Biochemist: A phenylalanine sits beside a leucine on one helix of our site, on a Nudix hydrolase domain-containing protein from Pseudonocardiaceae.

The target sequence is: MTMSPSTASPAHTADIVLFARGADRVLRVLLIQRAADSDAFPGHWALPGGYLDPGESAEDAARRELTEETGLASPPDLVQVGRYDTQGRDPRGPVVSTAYAAMLGETIPPQAGDDAHAAEWVPVLFAFTERDLAFDHDRILADALRTLRHVIEGT

The starting 94-residue minibinder is: EEEEREELEKEIDIIPRMMNFLVFEIAYLRYLRRLIRDIRRRRRRREEEEEEEERLEEELIEKEAYYYKEYKKYFKEYKKLMAKKAKFYKAKKR

In silico complex, binder last:
């Protein structure tokens, strides 16, 4: 059997890990809660993100989805965290995600969009274990912490 | 009164730094667990190697659980201190 990931174009999503410290100086990550009627991970918490539009770069999609789902303006400097293509990571089919990360200066209150049930700044460790993250977003979050460690520690 | 404020503020500063340390440690432990899972998916390994990899993965899981438990304790304490700070500043604004 010949297996090749390049024989068909998988669907592509972009995700964004946005960190900030609140007034309490606790490091938090911005999460959205998926709609209760979602076809994958209904009601689970997730990183902001979604499918690319036709012709859209992954970075532009991450910025657009952040604003659509949370009302927050995208940071000017996103750092690419990685590309996530593990088979089965997305139950909807062969989906590859490109993830980005940034650090904001403060926890600007989000406004959940029509497609999200809620949006919230969550203490990072609770995001790992108490929010039951969708897809492989716990892996993406851990990778983002490593990628941005020096930025986060400098605040 | 001013000494009490300074003591409270010092306690409030320390706890988030300890929580940050635990967050980064947990992120590193999850990275190591992924490396071990990738190794374990290889098909050409000896039984002794597989047992050692399993034991190491179990150790990392236990350490992660310990750090998560410690983080929860610090977070609960921190919430109490922040509530105390809020009441202190309310009383003072009169």

How do they meet?

Structural biologist: The binder's first helix runs past target Arg25, Leu125 and Leu145, while its second covers that phenylalanine, Phe126, and reaches target Asp24. All structures and binding effects here are computed predictions, not laboratory measurements.

Biochemist: Each variant mutates the best binder so far, the parent sequence. Is binding worse or better with p.Phe75Tyr?

Structural biologist: Better, as predicted. On the second helix, the ring keeps its contacts with target Pro123 and Phe126 and adds target Val26. That wider coverage may outweigh the hydrogen bonds lost by binder Asn20 and Tyr68. The mutation is kept.

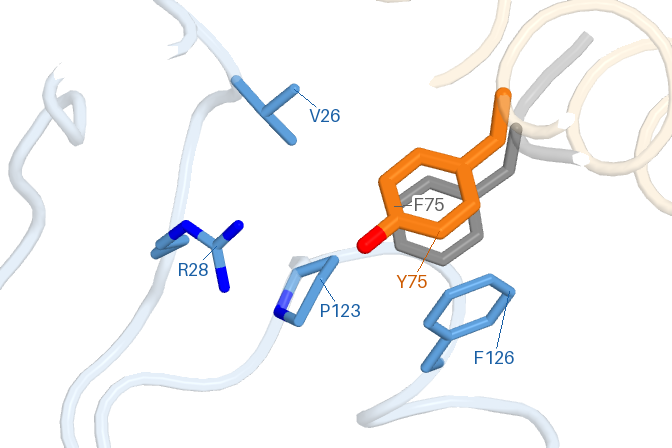
Binder p.Phe75Tyr, with the old side chain gray, the new one orange, and target Val26, Arg28, Pro123 and Phe126 blue. In every panel, a dashed line is a polar contact in that particular model; the text counts only contacts that most of the models share.

Biochemist: Does p.Ile26Val damage binding?

Structural biologist: It doesn't; predicted binding improves greatly. On the first helix, isoleucine only grazes target Leu125, whereas valine nestles against it. Binder Val23 also reaches that leucine, and binder Tyr71 gains target Pro123 and a hydrogen bond to the target's Val124 backbone. The smaller side chain probably lets both helices settle. It joins the parent sequence.

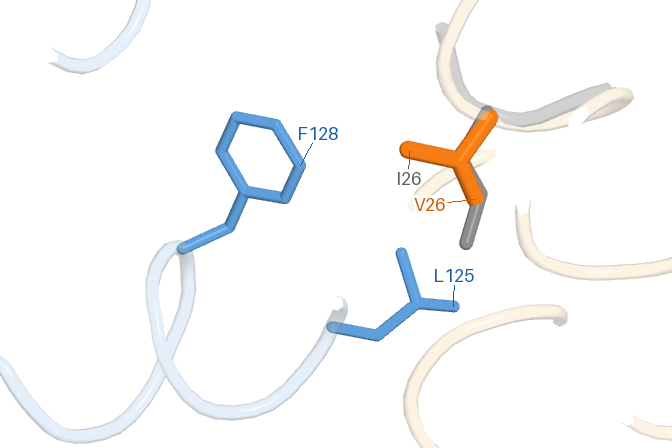
Binder p.Ile26Val with target Leu125 and Phe128.

Biochemist: Would p.Asn20Asp + p.Tyr31Arg help or hurt?

Structural biologist: Neither, really, in the model. On the first helix, Asp20 turns a glancing contact with target Arg21 into a salt bridge, but Arg31 replaces packing against target Arg146 with a nearby like charge. The effects may cancel, or both may be small. The parent sequence stays.

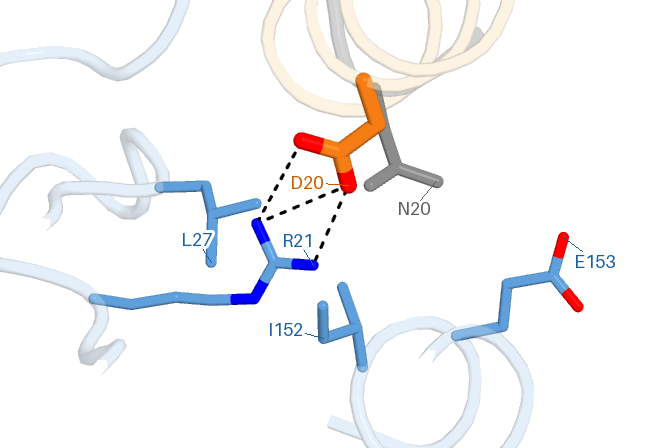
Binder p.Asn20Asp with target Arg21 and Leu27.

Biochemist: Briefly, what is the expected effect of p.Tyr31Phe + p.Tyr71Phe?

Structural biologist: It is expected to diminish binding. Binder Phe31 still lies against target Arg146, but binder Phe71, on the second helix, loses target Pro123 and the Val124 backbone bond. I suspect that missing hydroxyl, though the pair doesn't isolate it. Neither is kept.

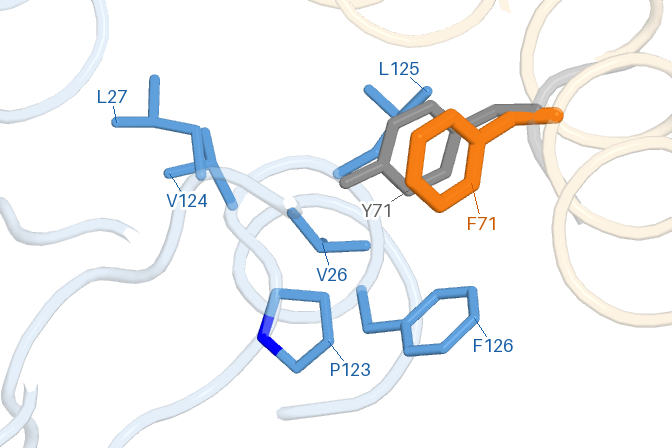
Binder p.Tyr71Phe with target Pro123, Val124, Leu125 and Phe126.

Biochemist: Is binding worse or better with p.Tyr71Ile?

Structural biologist: Far worse, by prediction. Tyrosine spans target Pro123 to Phe126, while isoleucine holds only Leu125, and binder Val23 and Val26 lose that leucine. A short, branched side chain apparently cannot replace the ring and its hydrogen bond, so tyrosine stays.

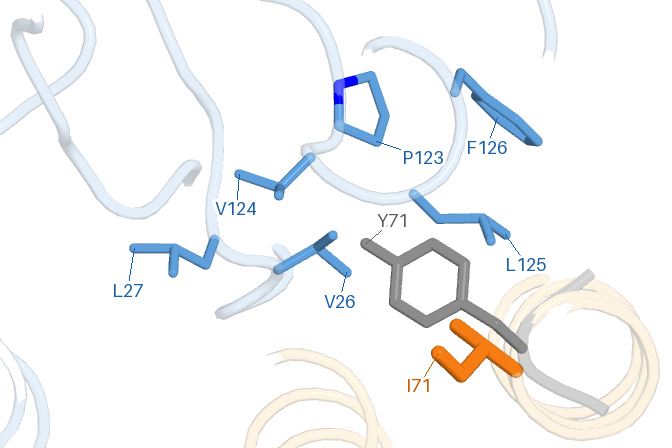
Binder p.Tyr71Ile with target Pro123, Val124, Leu125 and Phe126.

Biochemist: Assess whether p.Arg30Leu + p.Tyr31Arg damages binding.

Structural biologist: It does; modelled binding suffers. Binder Leu30 retains target Phe128 but gives up Ala142 and the Asp138 salt bridge. Binder Arg31 pairs with target Asp143 while sitting near positive Arg146, and binder Tyr71 loses its backbone bond. Other salt bridges form, seemingly without compensating. Neither mutation can be blamed alone, and both are dropped.

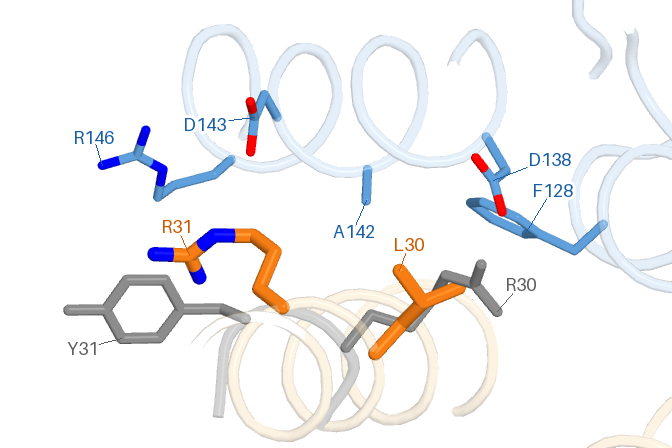
Binder p.Arg30Leu + p.Tyr31Arg with target Phe128, Asp138, Ala142, Asp143 and Arg146.

Biochemist: Would p.Met82His help or hurt?

Structural biologist: Neither, the prediction says. This second-helix methionine has no lasting target contact here, and histidine merely brushes target Asp24. Methionine remains.

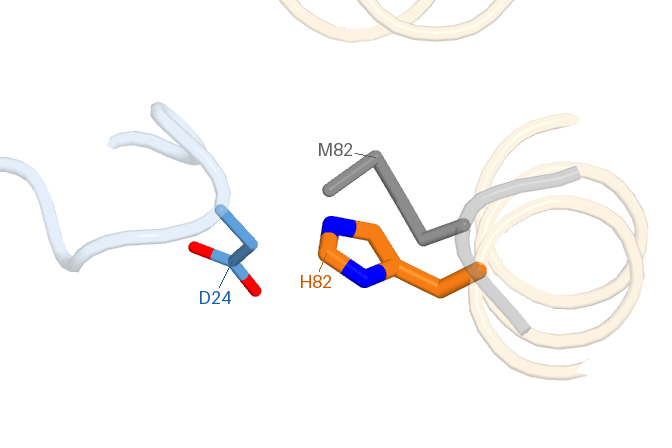
Binder p.Met82His with target Asp24.

Biochemist: What should I expect from p.Tyr78Asn + p.Lys79Gln?

Structural biologist: It is expected to enhance binding. Binder Asn78 keeps the hydrogen bond to the target's Asp24 backbone while shedding the ring's packing against target Asp24 and Val26. Binder Gln79 skims Asp24, where lysine had no stable contact, and binder Met82 now rests against it. Less bulk may suit this loop, but the credit belongs to the pair. Both enter the parent sequence.

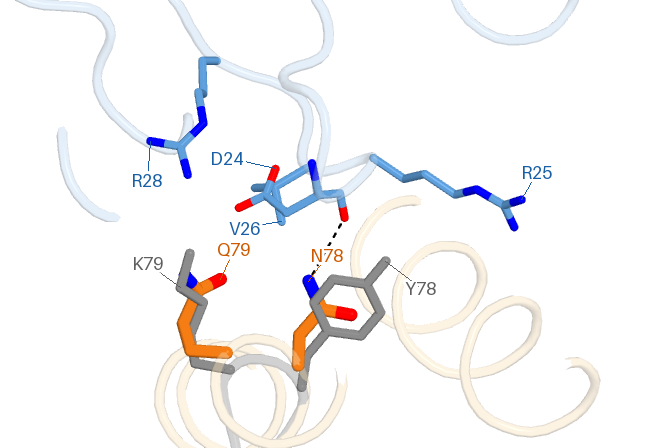
Binder p.Tyr78Asn + p.Lys79Gln with target Asp24, Arg25, Val26 and Arg28.

Biochemist: Is binding worse or better with p.Tyr68His?

Structural biologist: Neither; predicted binding is about unchanged. Either ring on the second helix covers target Leu125, Phe128 and Thr129, so the smaller one seems sufficient. The parent sequence keeps tyrosine.

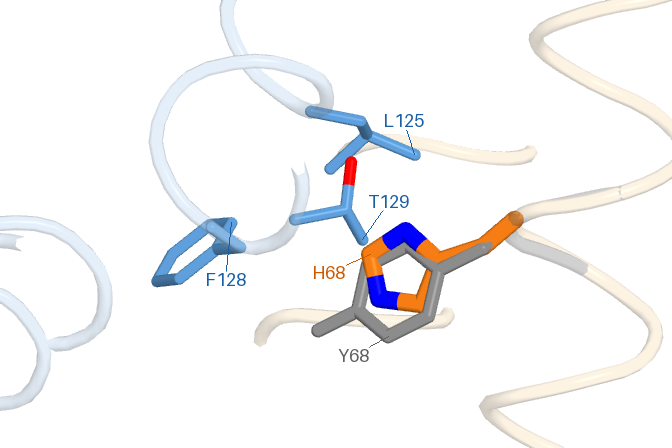
Binder p.Tyr68His with target Leu125, Phe128 and Thr129.

Biochemist: Does p.Met82His damage binding in the current parent sequence?

Structural biologist: It doesn't; computed binding is stable. Histidine touches target Asp24 as methionine does and adds a backbone hydrogen bond, which may only replace one to water. It isn't adopted.

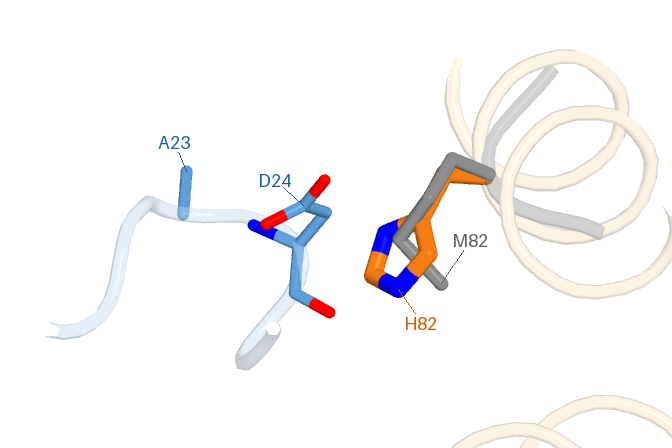
Binder p.Met82His with target Ala23 and Asp24.

Biochemist: Would p.Arg34Tyr help or hurt?

Structural biologist: Neither, really, by prediction. This first-helix arginine forms a salt bridge with target Asp143 but lies against positive Arg139. Tyrosine sheds both the attraction and the repulsion, touching target Arg139 and hydrogen-bonding to Asp138. It looks like an even trade, and arginine stays.

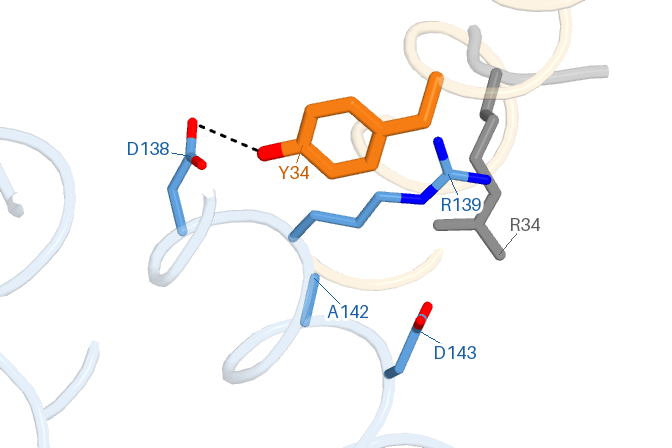
Binder p.Arg34Tyr with target Asp138, Arg139 and Asp143.

Biochemist: In short, what is the expected effect of p.Tyr75Phe?

Structural biologist: It is expected to diminish binding greatly. In this parent sequence, Tyr75 hydrogen-bonds to target Arg28. Phenylalanine loses that bond along with target Pro123 and Phe126, keeping only target Val26. The binder shifts, and its Asp13 and Pro16 leave target Arg25. The hydroxyl appears to hold the binder in register, so the reversal is rejected.

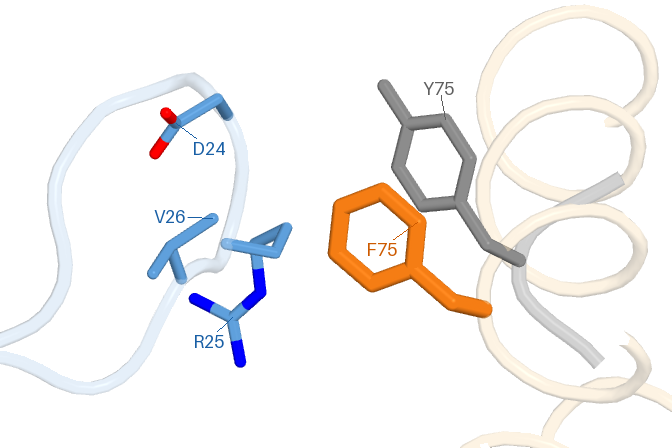
Binder p.Tyr75Phe, the old binder overlaid on the new pose, with target Asp24, Arg25 and Val26.

Biochemist: Is binding worse or better with p.Glu70Gln?

Structural biologist: Neither; it is modelled as much the same. Neither side chain at this second-helix position engages the target steadily, which probably makes the charge unimportant. Glutamate remains.

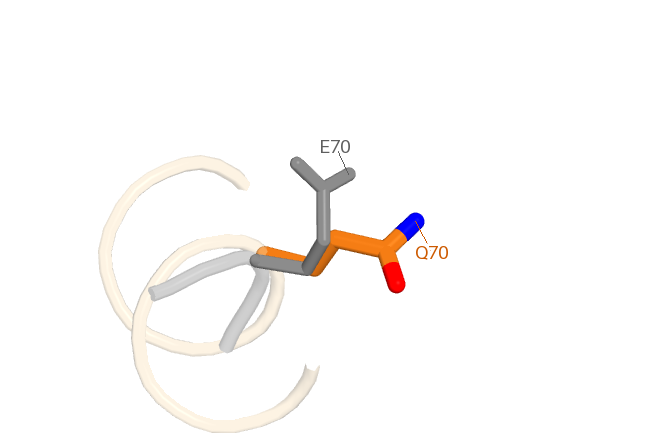
Binder p.Glu70Gln, with no target residue near enough to draw.

Biochemist: Assess whether p.Arg34Tyr + p.Met82His damages binding.

Structural biologist: It doesn't; predicted binding holds steady. Binder Tyr34 again exchanges target Asp143 for Asp138, and binder His82 bonds to the target's Asp24 backbone. Mutations that are neutral separately stay neutral together, and neither is carried forward.

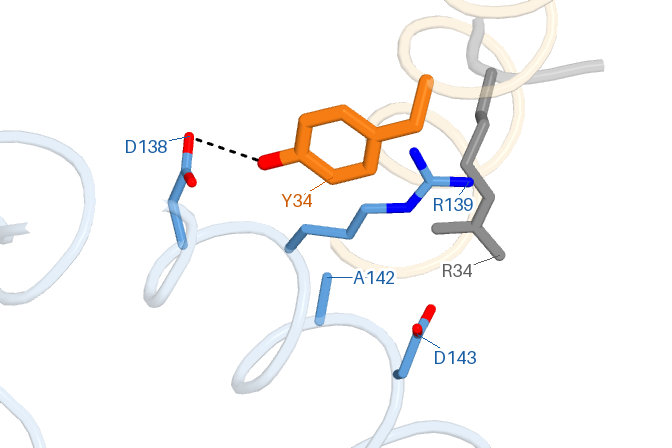
Binder p.Arg34Tyr with target Asp138, Arg139, Ala142 and Asp143.

Biochemist: Would p.Tyr71Arg help or hurt?

Structural biologist: Hurt badly, in the prediction. The binder can no longer be placed reliably, so I can't describe new contacts. Presumably a flexible, charged side chain suits the nonpolar patch of target Pro123, Leu125 and Phe126 poorly. Tyrosine is retained.

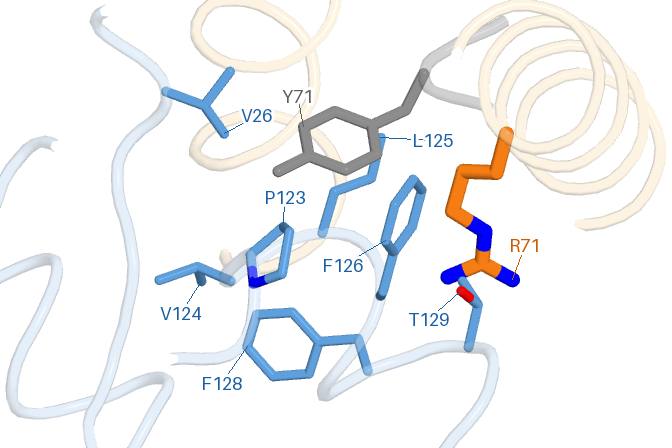
Binder p.Tyr71Arg with target Pro123, Val124, Leu125 and Phe126.

Biochemist: What is the expected effect of p.Asn20Asp alone?

Structural biologist: Essentially none is expected. A hydrogen bond to target Arg21 becomes a salt bridge, whose attraction may be offset by the cost of stripping water from the charges. Asparagine stays.

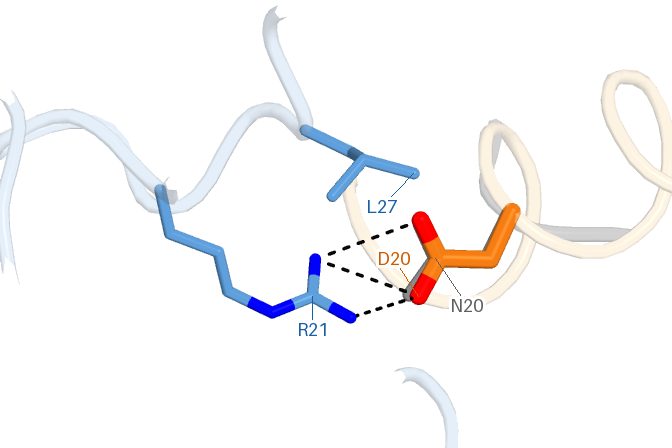
Binder p.Asn20Asp with target Arg21 and Leu27.

Biochemist: Is binding worse or better with p.Met82Tyr?

Structural biologist: Neither, as computed. Tyrosine extends the contact from target Asp24 to Ala23, while binder Lys85 comes near the like charge of target Arg25. This position seems tolerant, and the parent sequence stands.

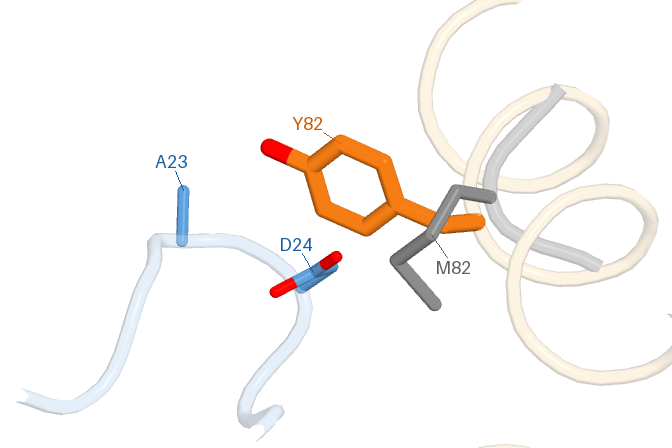
Binder p.Met82Tyr with target Ala23 and Asp24.

Biochemist: Does p.Lys72Arg damage binding?

Structural biologist: It doesn't; modelled binding is stable. Both long, positive side chains lean from the second helix onto target Phe126, apparently interchangeably. Lysine is kept.

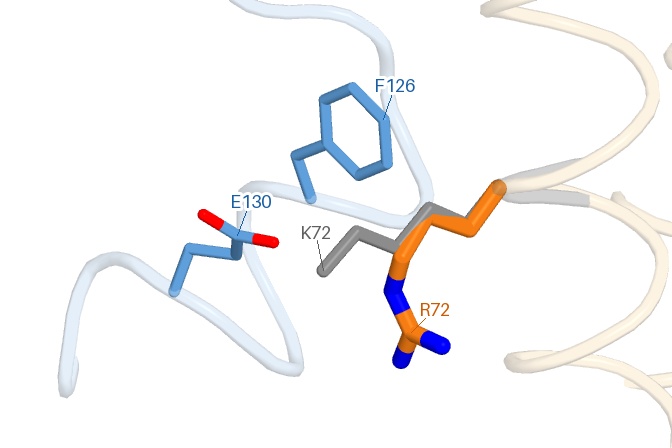
Binder p.Lys72Arg with target Phe126 and Glu130.

Biochemist: Which design comes out best overall?

Structural biologist: The one carrying p.Ile26Val + p.Phe75Tyr + p.Tyr78Asn + p.Lys79Gln. It is predicted to bind far better than the start, with a confidently modelled interface.

Its sequence is: EEEEREELEKEIDIIPRMMNFLVFEVAYLRYLRRLIRDIRRRRRRREEEEEEEERLEEELIEKEAYYYKEYKKYYKENQKLMAKKAKFYKAKKR

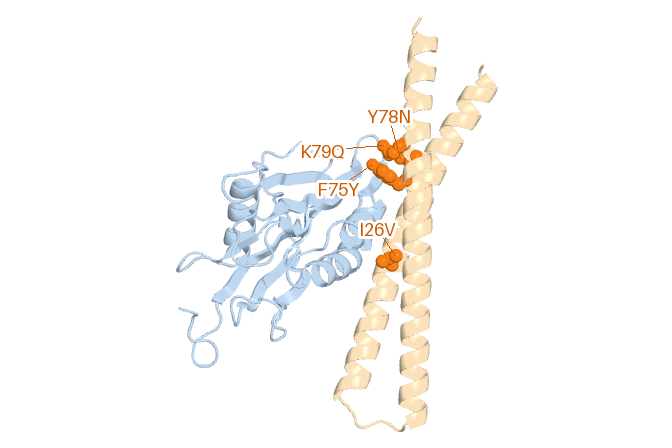
The final complex, with the target pale blue, the binder pale orange and side chains that differ from the start as orange spheres.

Biochemist: So what does this target want from a binder?

Structural biologist: The predictions favor tyrosines at binder positions 71 and 75, their rings covering the patch around target Pro123 and Phe126, with hydrogen bonds to the target's Val124 backbone and Arg28. They prefer a compact valine at binder 26 against target Leu125, and binder Asn78 with Gln79 beside the target's Asp24 loop.

Binder Val23, Phe24 and Ala27 supply nonpolar contact with target Leu145, though no variant tests them, and binder Arg30 pairs with target Asp138. Binder positions 20, 34, 68, 70, 72 and 82 tolerate the mutations tried without predicted gain, even when a hydrogen bond or salt bridge appears. The predictions argue against isoleucine or arginine at binder 71, phenylalanine at 75, phenylalanines at 31 and 71 together, and leucine at 30 combined with arginine at 31.